The binder covers a mixed surface on an ASCH domain-containing protein from Hyphomicrobiales, where arginines and lysines surround a stretch of exposed loop and several nonpolar side chains. The target sequence may be just one domain of that protein.

Target: MKSHSFLIFSIKPKWANMIAQGSKTYELRRRPPPQSAIGNVAFVYATAPSSQITCACRVDGILKDNKEELWHQVGDLTGCTKLEYDEYFRDKDVAYAVELKLLYVPIQNLHRQELKQKFGFTIPQSWRWADELKELIG

Starting binder, a 63-residue minibinder: QYFDEDGYFTEEFLEYLEEEMEEEMRNGRRSRRARRRRARRSRILAALREYLDPENEDYLFAI

This is the structural model for those sequences.
């Protein structure tokens, strides 16, 4: 069976906190998940020093546009400054934004070492499929 | 080993980075020890940057 229902993003604690607080609803990527990820649950792994999964979201959309137009459309919802945005996309003409809707569900907040022990967790380089983590919800 | 065959950080190196930053939090960010560890880590990453595929850096740089 080759279907996927879960994915996970590595996100620095600053922006992961903004997602959990509702002030950031678009996650920026140079290489996003495929369109088939829309509708799936995405966990947010807040990288070190947090080193834990902090929330779960639903992927509601994946936008592709030239980077100036994308900033106009969703820049206020990324949690980043224009300078941070331009730096991240500096050698790119095309940018992607993944729409994340925070889910208000019980989630087991486990630290990296416990995740590794229980599920064989590996730290996502950027994003990856994460069906092994489905038990964290519910 | 820092990189796999596709140019991504290995799991071992990502765990090293995670452990280094967690240790810095536990021991205070402004101590002389913490500054030296941070400088060493920065030198390692700078030495490796020439070999990084920019798209494989999202662990460090995604926003």

The binder's first helix runs past the target's Arg112 and Lys116, its third helix sits by Arg30 and Arg31, and both reach the target loop carrying Ile123 and Gln125. All structures and effects on binding here come from computation, not experiment. Each variant is compared with the parent sequence, meaning the best design up to that point.

## Variant 1: E15Q

Glu15, in the binder's first helix, forms a salt bridge with the target's Lys116. One would expect the E15Q variant to bind more weakly than the parent sequence. It cannot be placed reliably on the target, so its contacts are unknown. Glutamine is similar in size but neutral, which suggests the charge matters.

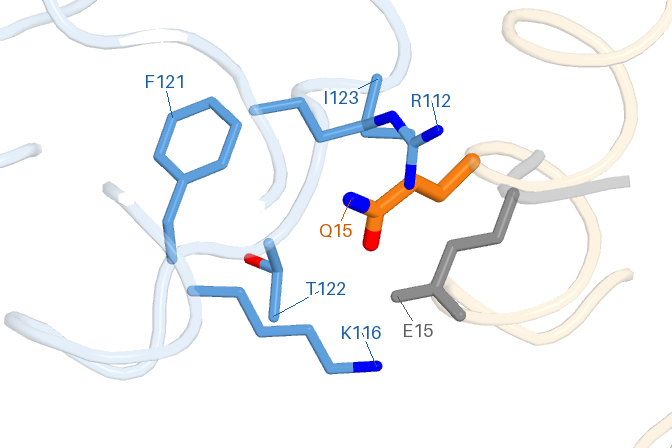
E15Q overlaid on the parent's pose near Arg112 and Lys116, with the old side chain gray, the new one orange and target residues blue. In every panel, a dashed line is a polar contact in that particular model; a bond that most other predictions lack is treated as absent in the text.

## Variant 2: E11L

Glu11, in the same helix, rests against the target's Thr122. E11L has essentially no effect on predicted binding. Leucine keeps that contact, so a charge seems unnecessary here, and the parent stays.

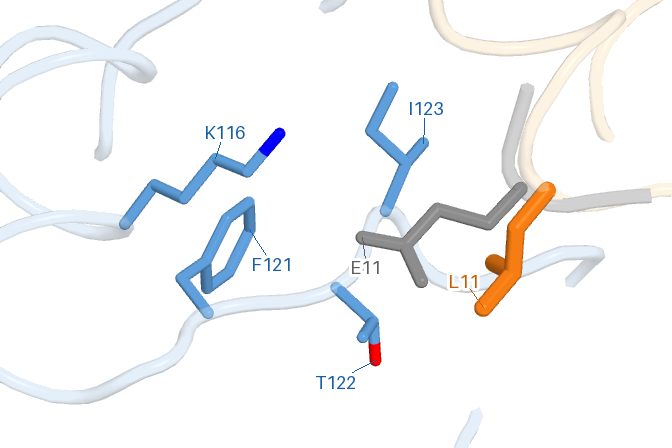
E11L beside the target's Thr122 and Ile123.

## Variant 3: P54D

Pro54, in the binder's third helix, makes a backbone hydrogen bond to the target's Arg30. With P54D, the binder appears to bind more tightly in the model. Aspartate lies against Arg30 and Arg31 and forms salt bridges with Arg30 and Lys92. The binder's Glu57 also pairs with Arg30, while its Glu55 gives up Lys92. An extra acid probably suits this basic cluster, and P54D is carried forward.

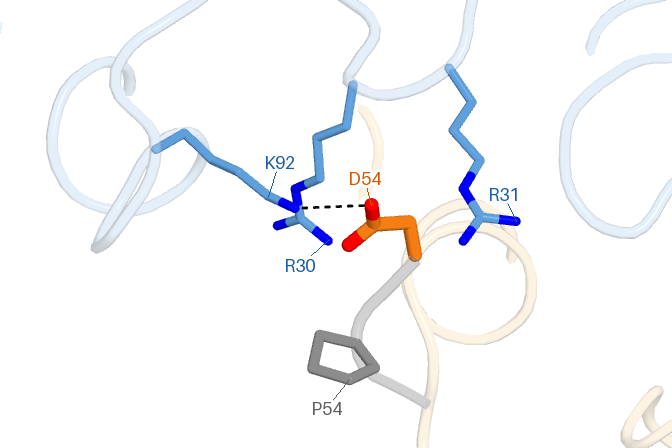
P54D with the target's Arg30, Arg31 and Lys92.

## Variant 4: Y8N

Tyr8, in a loop ahead of the first helix, leans on the target's Gln125. One would expect the Y8N variant to bind more tightly. Asparagine hydrogen-bonds to Gln125, and the binder's Glu11 gains a hydrogen bond to the backbone of target Ile123. A small amide may be a better partner for glutamine than a bulky ring. Y8N joins P54D in the parent sequence.

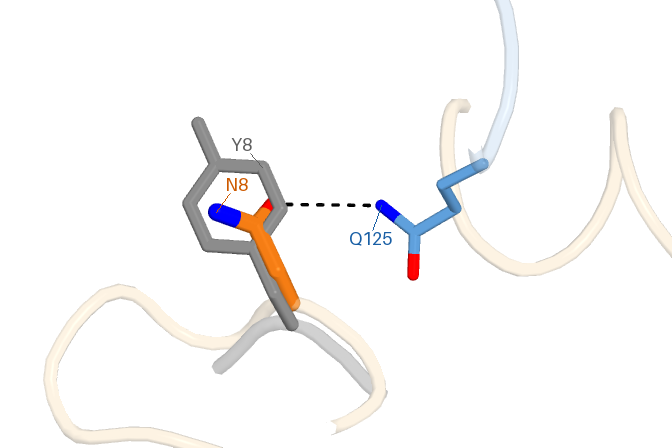
Y8N next to the target's Gln125.

## Variant 5: N56A

The binder's Asn56, in the third helix, also hydrogen-bonds to Gln125. N56A is predicted to weaken binding. Alanine only grazes Gln125 and has no side-chain donor or acceptor, so the lost bond is the likely cost. Asn56 stays.

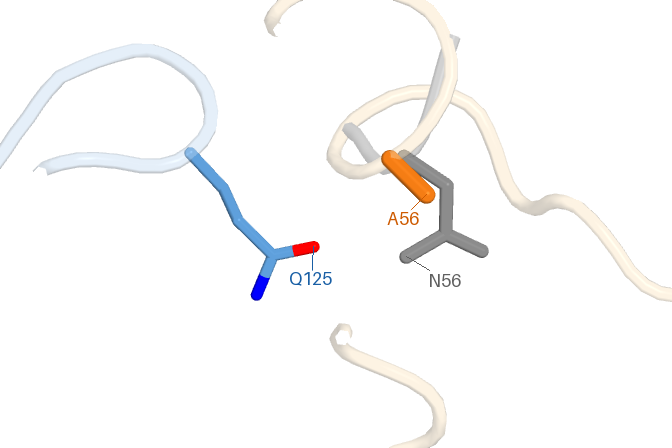
N56A next to the target's Gln125.

## Variant 6: E15R

This replacement returns to Glu15, the binder's salt-bridge partner for Lys116. With E15R, the modelled binder appears to bind far less tightly, and no dependable binding arrangement emerges. Arginine would bring a positive charge toward the target's Lys116 and Arg112. Taken with E15Q, this suggests that removing the acid hurts and reversing its charge hurts more.

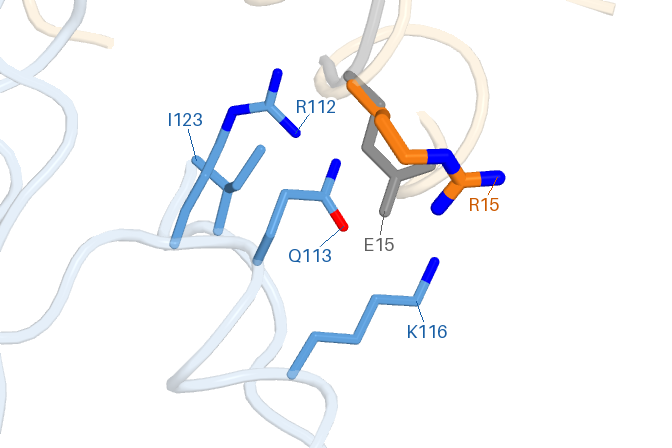
E15R overlaid on the parent's pose near the target's Arg112, Gln113 and Lys116.

## Variant 7: L60E

Leu60, in the binder's third helix, only brushes the target's Lys12. One would expect the L60E variant to bind more weakly. Glutamate stays just as peripheral and forms no salt bridge with the lysine. Contacts shift elsewhere, including loss of the packing between binder Phe9 and target Gln125, but no clear cause stands out. Leucine is kept.

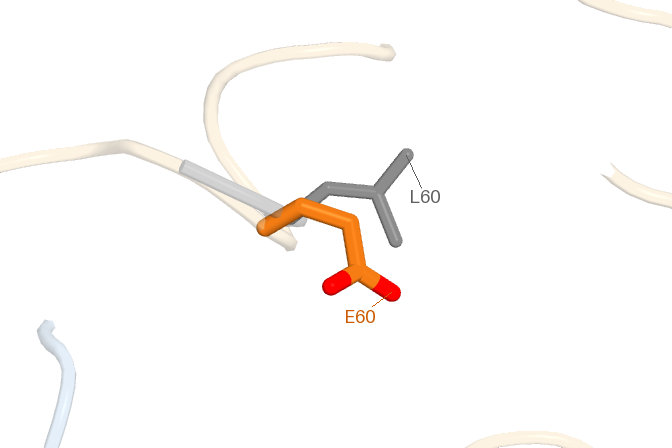
L60E, with no target residue close enough to be drawn.

## Variant 8: D54F

The binder's Asp54 touches Arg30 and forms salt bridges with Arg30 and Lys92. D54F sharply weakens predicted binding. Phenylalanine lies against the target's Arg30 and Arg90 and makes a backbone hydrogen bond to Arg30, but both salt bridges vanish, as does the bond from binder Asn8 to Gln125. Aspartate has now outdone both proline and phenylalanine, probably through its charge.

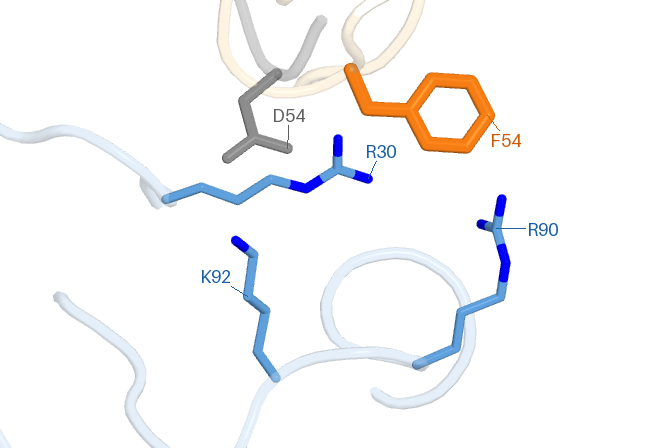
D54F among the target's Arg30, Arg90 and Lys92.

## Variant 9: D58W

Asp58, in the binder's third helix, forms a salt bridge with the target's Arg29 and hydrogen bonds with Tyr88 and Ser126. With D58W, the binder appears to bind much less tightly in the prediction. Tryptophan rests against Gln125 and keeps none of those bonds. The site seems to need a compact acid that can satisfy several polar partners, so Asp58 remains.

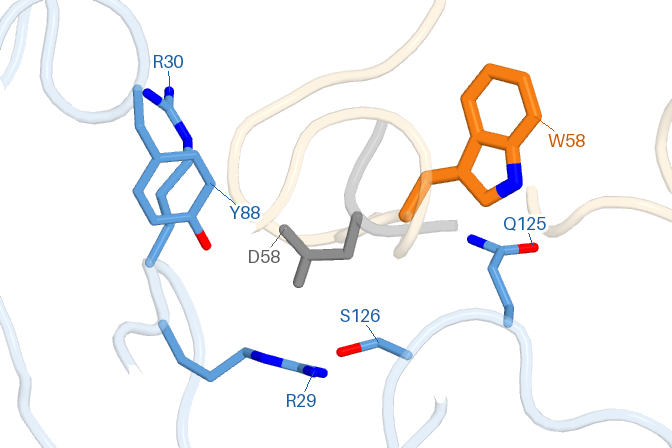
D58W with the target's Arg29, Tyr88, Gln125 and Ser126.

## Variant 10: F9I

The binder's loop residue Phe9 lies against Gln125 and also hydrogen-bonds to it through the backbone. One would expect the F9I variant to bind far more weakly. Isoleucine keeps the backbone bond but loses the packing, and neighboring Asn8 loses its bond to Gln125. A flat ring may cover the glutamine and steady this loop in a way a branched side chain cannot.

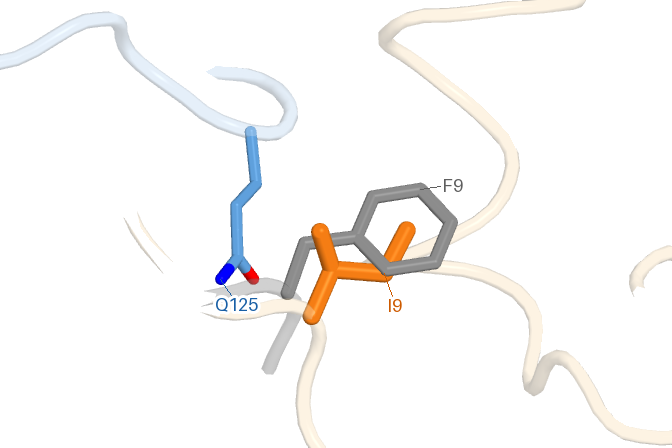
F9I beside the target's Gln125.

## Variant 11: L60W

The binder's Leu60, at the fringe of the target's Lys12, now becomes tryptophan. L60W leaves predicted binding about the same. Trp60 makes a backbone hydrogen bond to Lys12, but the ring adds no packing against the target, which may be why the extra bulk brings no benefit. The parent is unchanged.

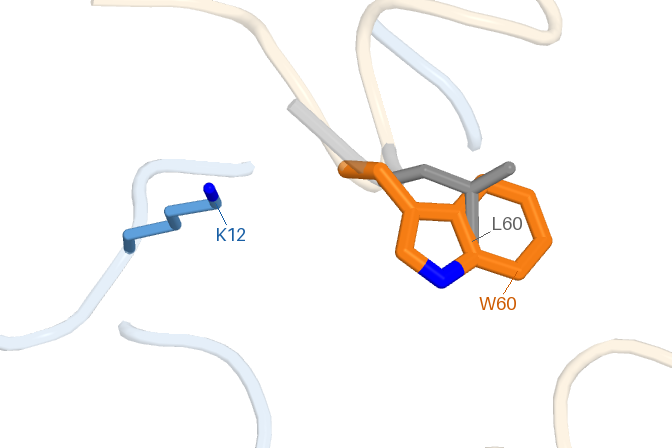
L60W near the target's Lys12.

## Variant 12: A62V

Ala62, in the binder's C-terminal loop, makes glancing contact with the target's Lys12, Trp15 and Tyr88. With A62V, the binder appears to bind far less tightly in the calculation, and its position on the target becomes uncertain. Valine's branched side chain may crowd this spot or restrict the backbone next to binder Ile63, which nestles among the target's Trp15, Leu28, Cys80 and Tyr88.

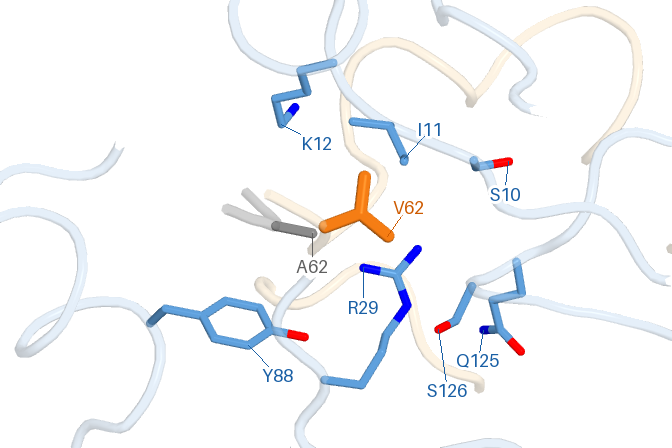
A62V with the target's Lys12, Arg29, Tyr88 and Gln125.

## Variant 13: A62G

Here the same alanine, lightly touching Lys12, Trp15 and Tyr88, is replaced by glycine. One would expect the A62G variant to bind more tightly. Glycine skims the same three target residues, so new contacts do not explain the gain. Given the valine result, less bulk or more backbone freedom plausibly helps the tail settle. A62G enters the parent sequence.

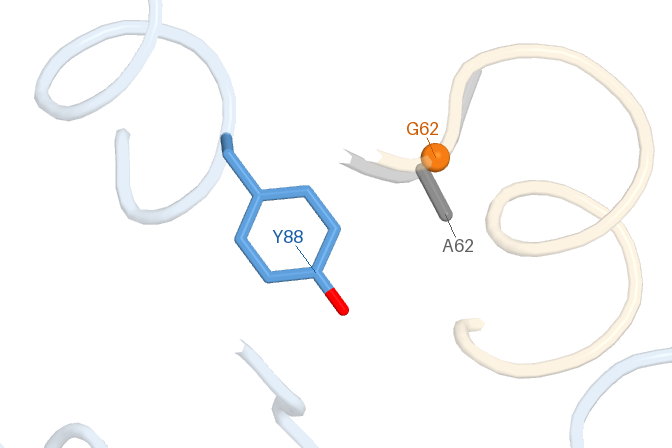
A62G beside the target's Tyr88.

## Variant 14: E22I

Glu22, in the binder's first helix, hydrogen-bonds to the target's Ser51 and His111 and forms a salt bridge with Arg112. E22I has little effect on computed binding. Isoleucine trades those bonds for contact with the target's Pro49, while binder Glu15 picks up a salt bridge to Arg112. These gains may offset the losses, and the parent keeps Glu22.

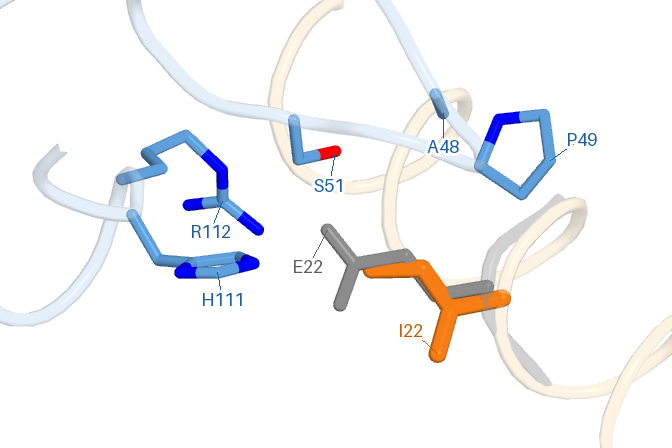
E22I with the target's Pro49, Ser51, His111 and Arg112.

## Variant 15: M25A

Met25, further along that helix, sits against the target's Pro49. With M25A, the modelled binder appears to bind about as tightly. Alanine still reaches Pro49, suggesting that the rest of the methionine adds little. The replacement is not adopted.

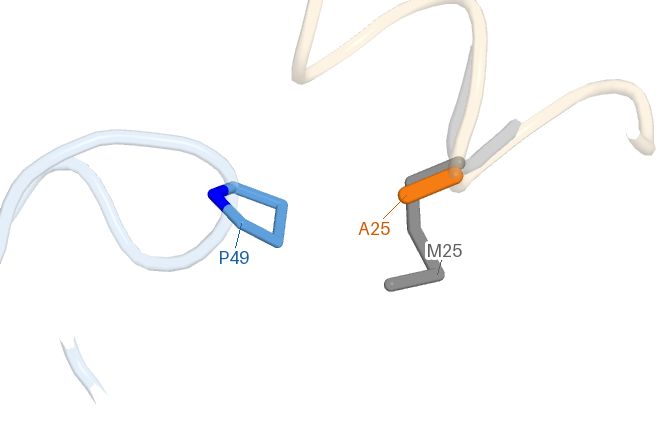
M25A against the target's Pro49.

## Variant 16: L14F

Leu14, in the binder's first helix, makes a hydrophobic contact with the target's Ile123. One would expect the L14F variant to bind much more weakly. The model finds no trustworthy placement for it. Possibly the larger, rigid ring does not fit where leucine meets the target loop, and Leu14 stays.

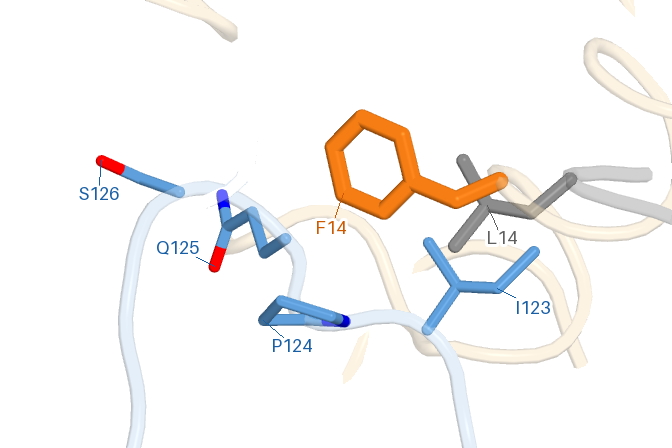
L14F by the target loop from Ile123 to Ser126.

## Variant 17: L60M

In the current parent, the binder's Leu60 makes a backbone hydrogen bond to the target's Lys12. L60M is predicted to weaken binding, so leucine remains. Methionine keeps that bond, and the contacts do not explain why it and glutamate fall behind while tryptophan does not.

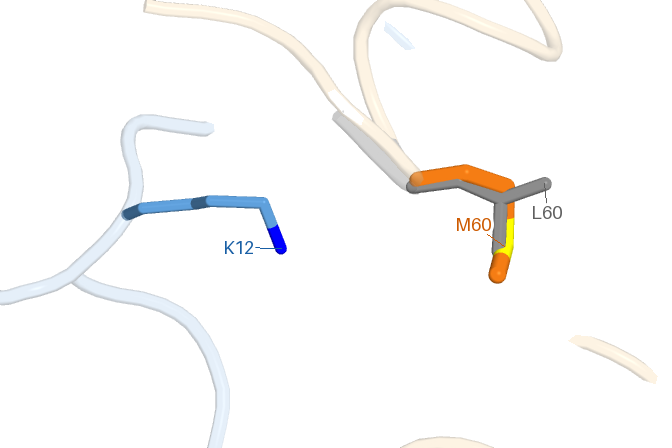
L60M near the target's Lys12.

## What the predictions favor

The best design carries Y8N+P54D+A62G. It is predicted to bind far more tightly than the starting binder, with a confidently modelled interface.

Final binder: QYFDEDGNFTEEFLEYLEEEMEEEMRNGRRSRRARRRRARRSRILAALREYLDDENEDYLFGI

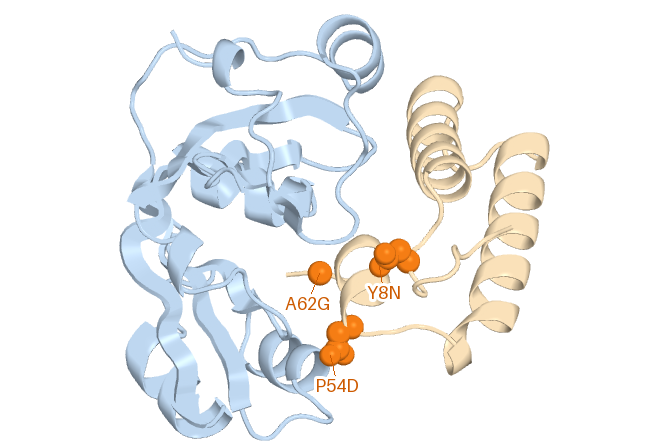
The final complex, with the target pale blue, the binder pale orange and side chains that differ from the start as orange spheres.

The predictions favor acids that pair directly with the target's basic residues: binder Glu15 with Lys116, Asp54 with Arg30 and Lys92, and Asp58 with Arg29, Tyr88 and Ser126 completing its polar surroundings. Around the target's Gln125, they favor hydrogen-bonding amides at binder positions 8 and 56 and an aromatic ring at 9. Leucine suits position 14 against Ile123, and glycine does best at 62. The binder's Glu18, Tyr59 and Ile63 also make extensive contacts, though no variant tests them.

Binder positions 11, 22 and 25 tolerate the nonpolar replacements tried, while nothing tried improves on leucine at 60. The changes to avoid, by these predictions, are neutralizing or reversing the charge at 15, swapping the acids at 54 or 58 for aromatics, removing the ring at 9 or the amide at 56, and adding bulk at 14 or 62.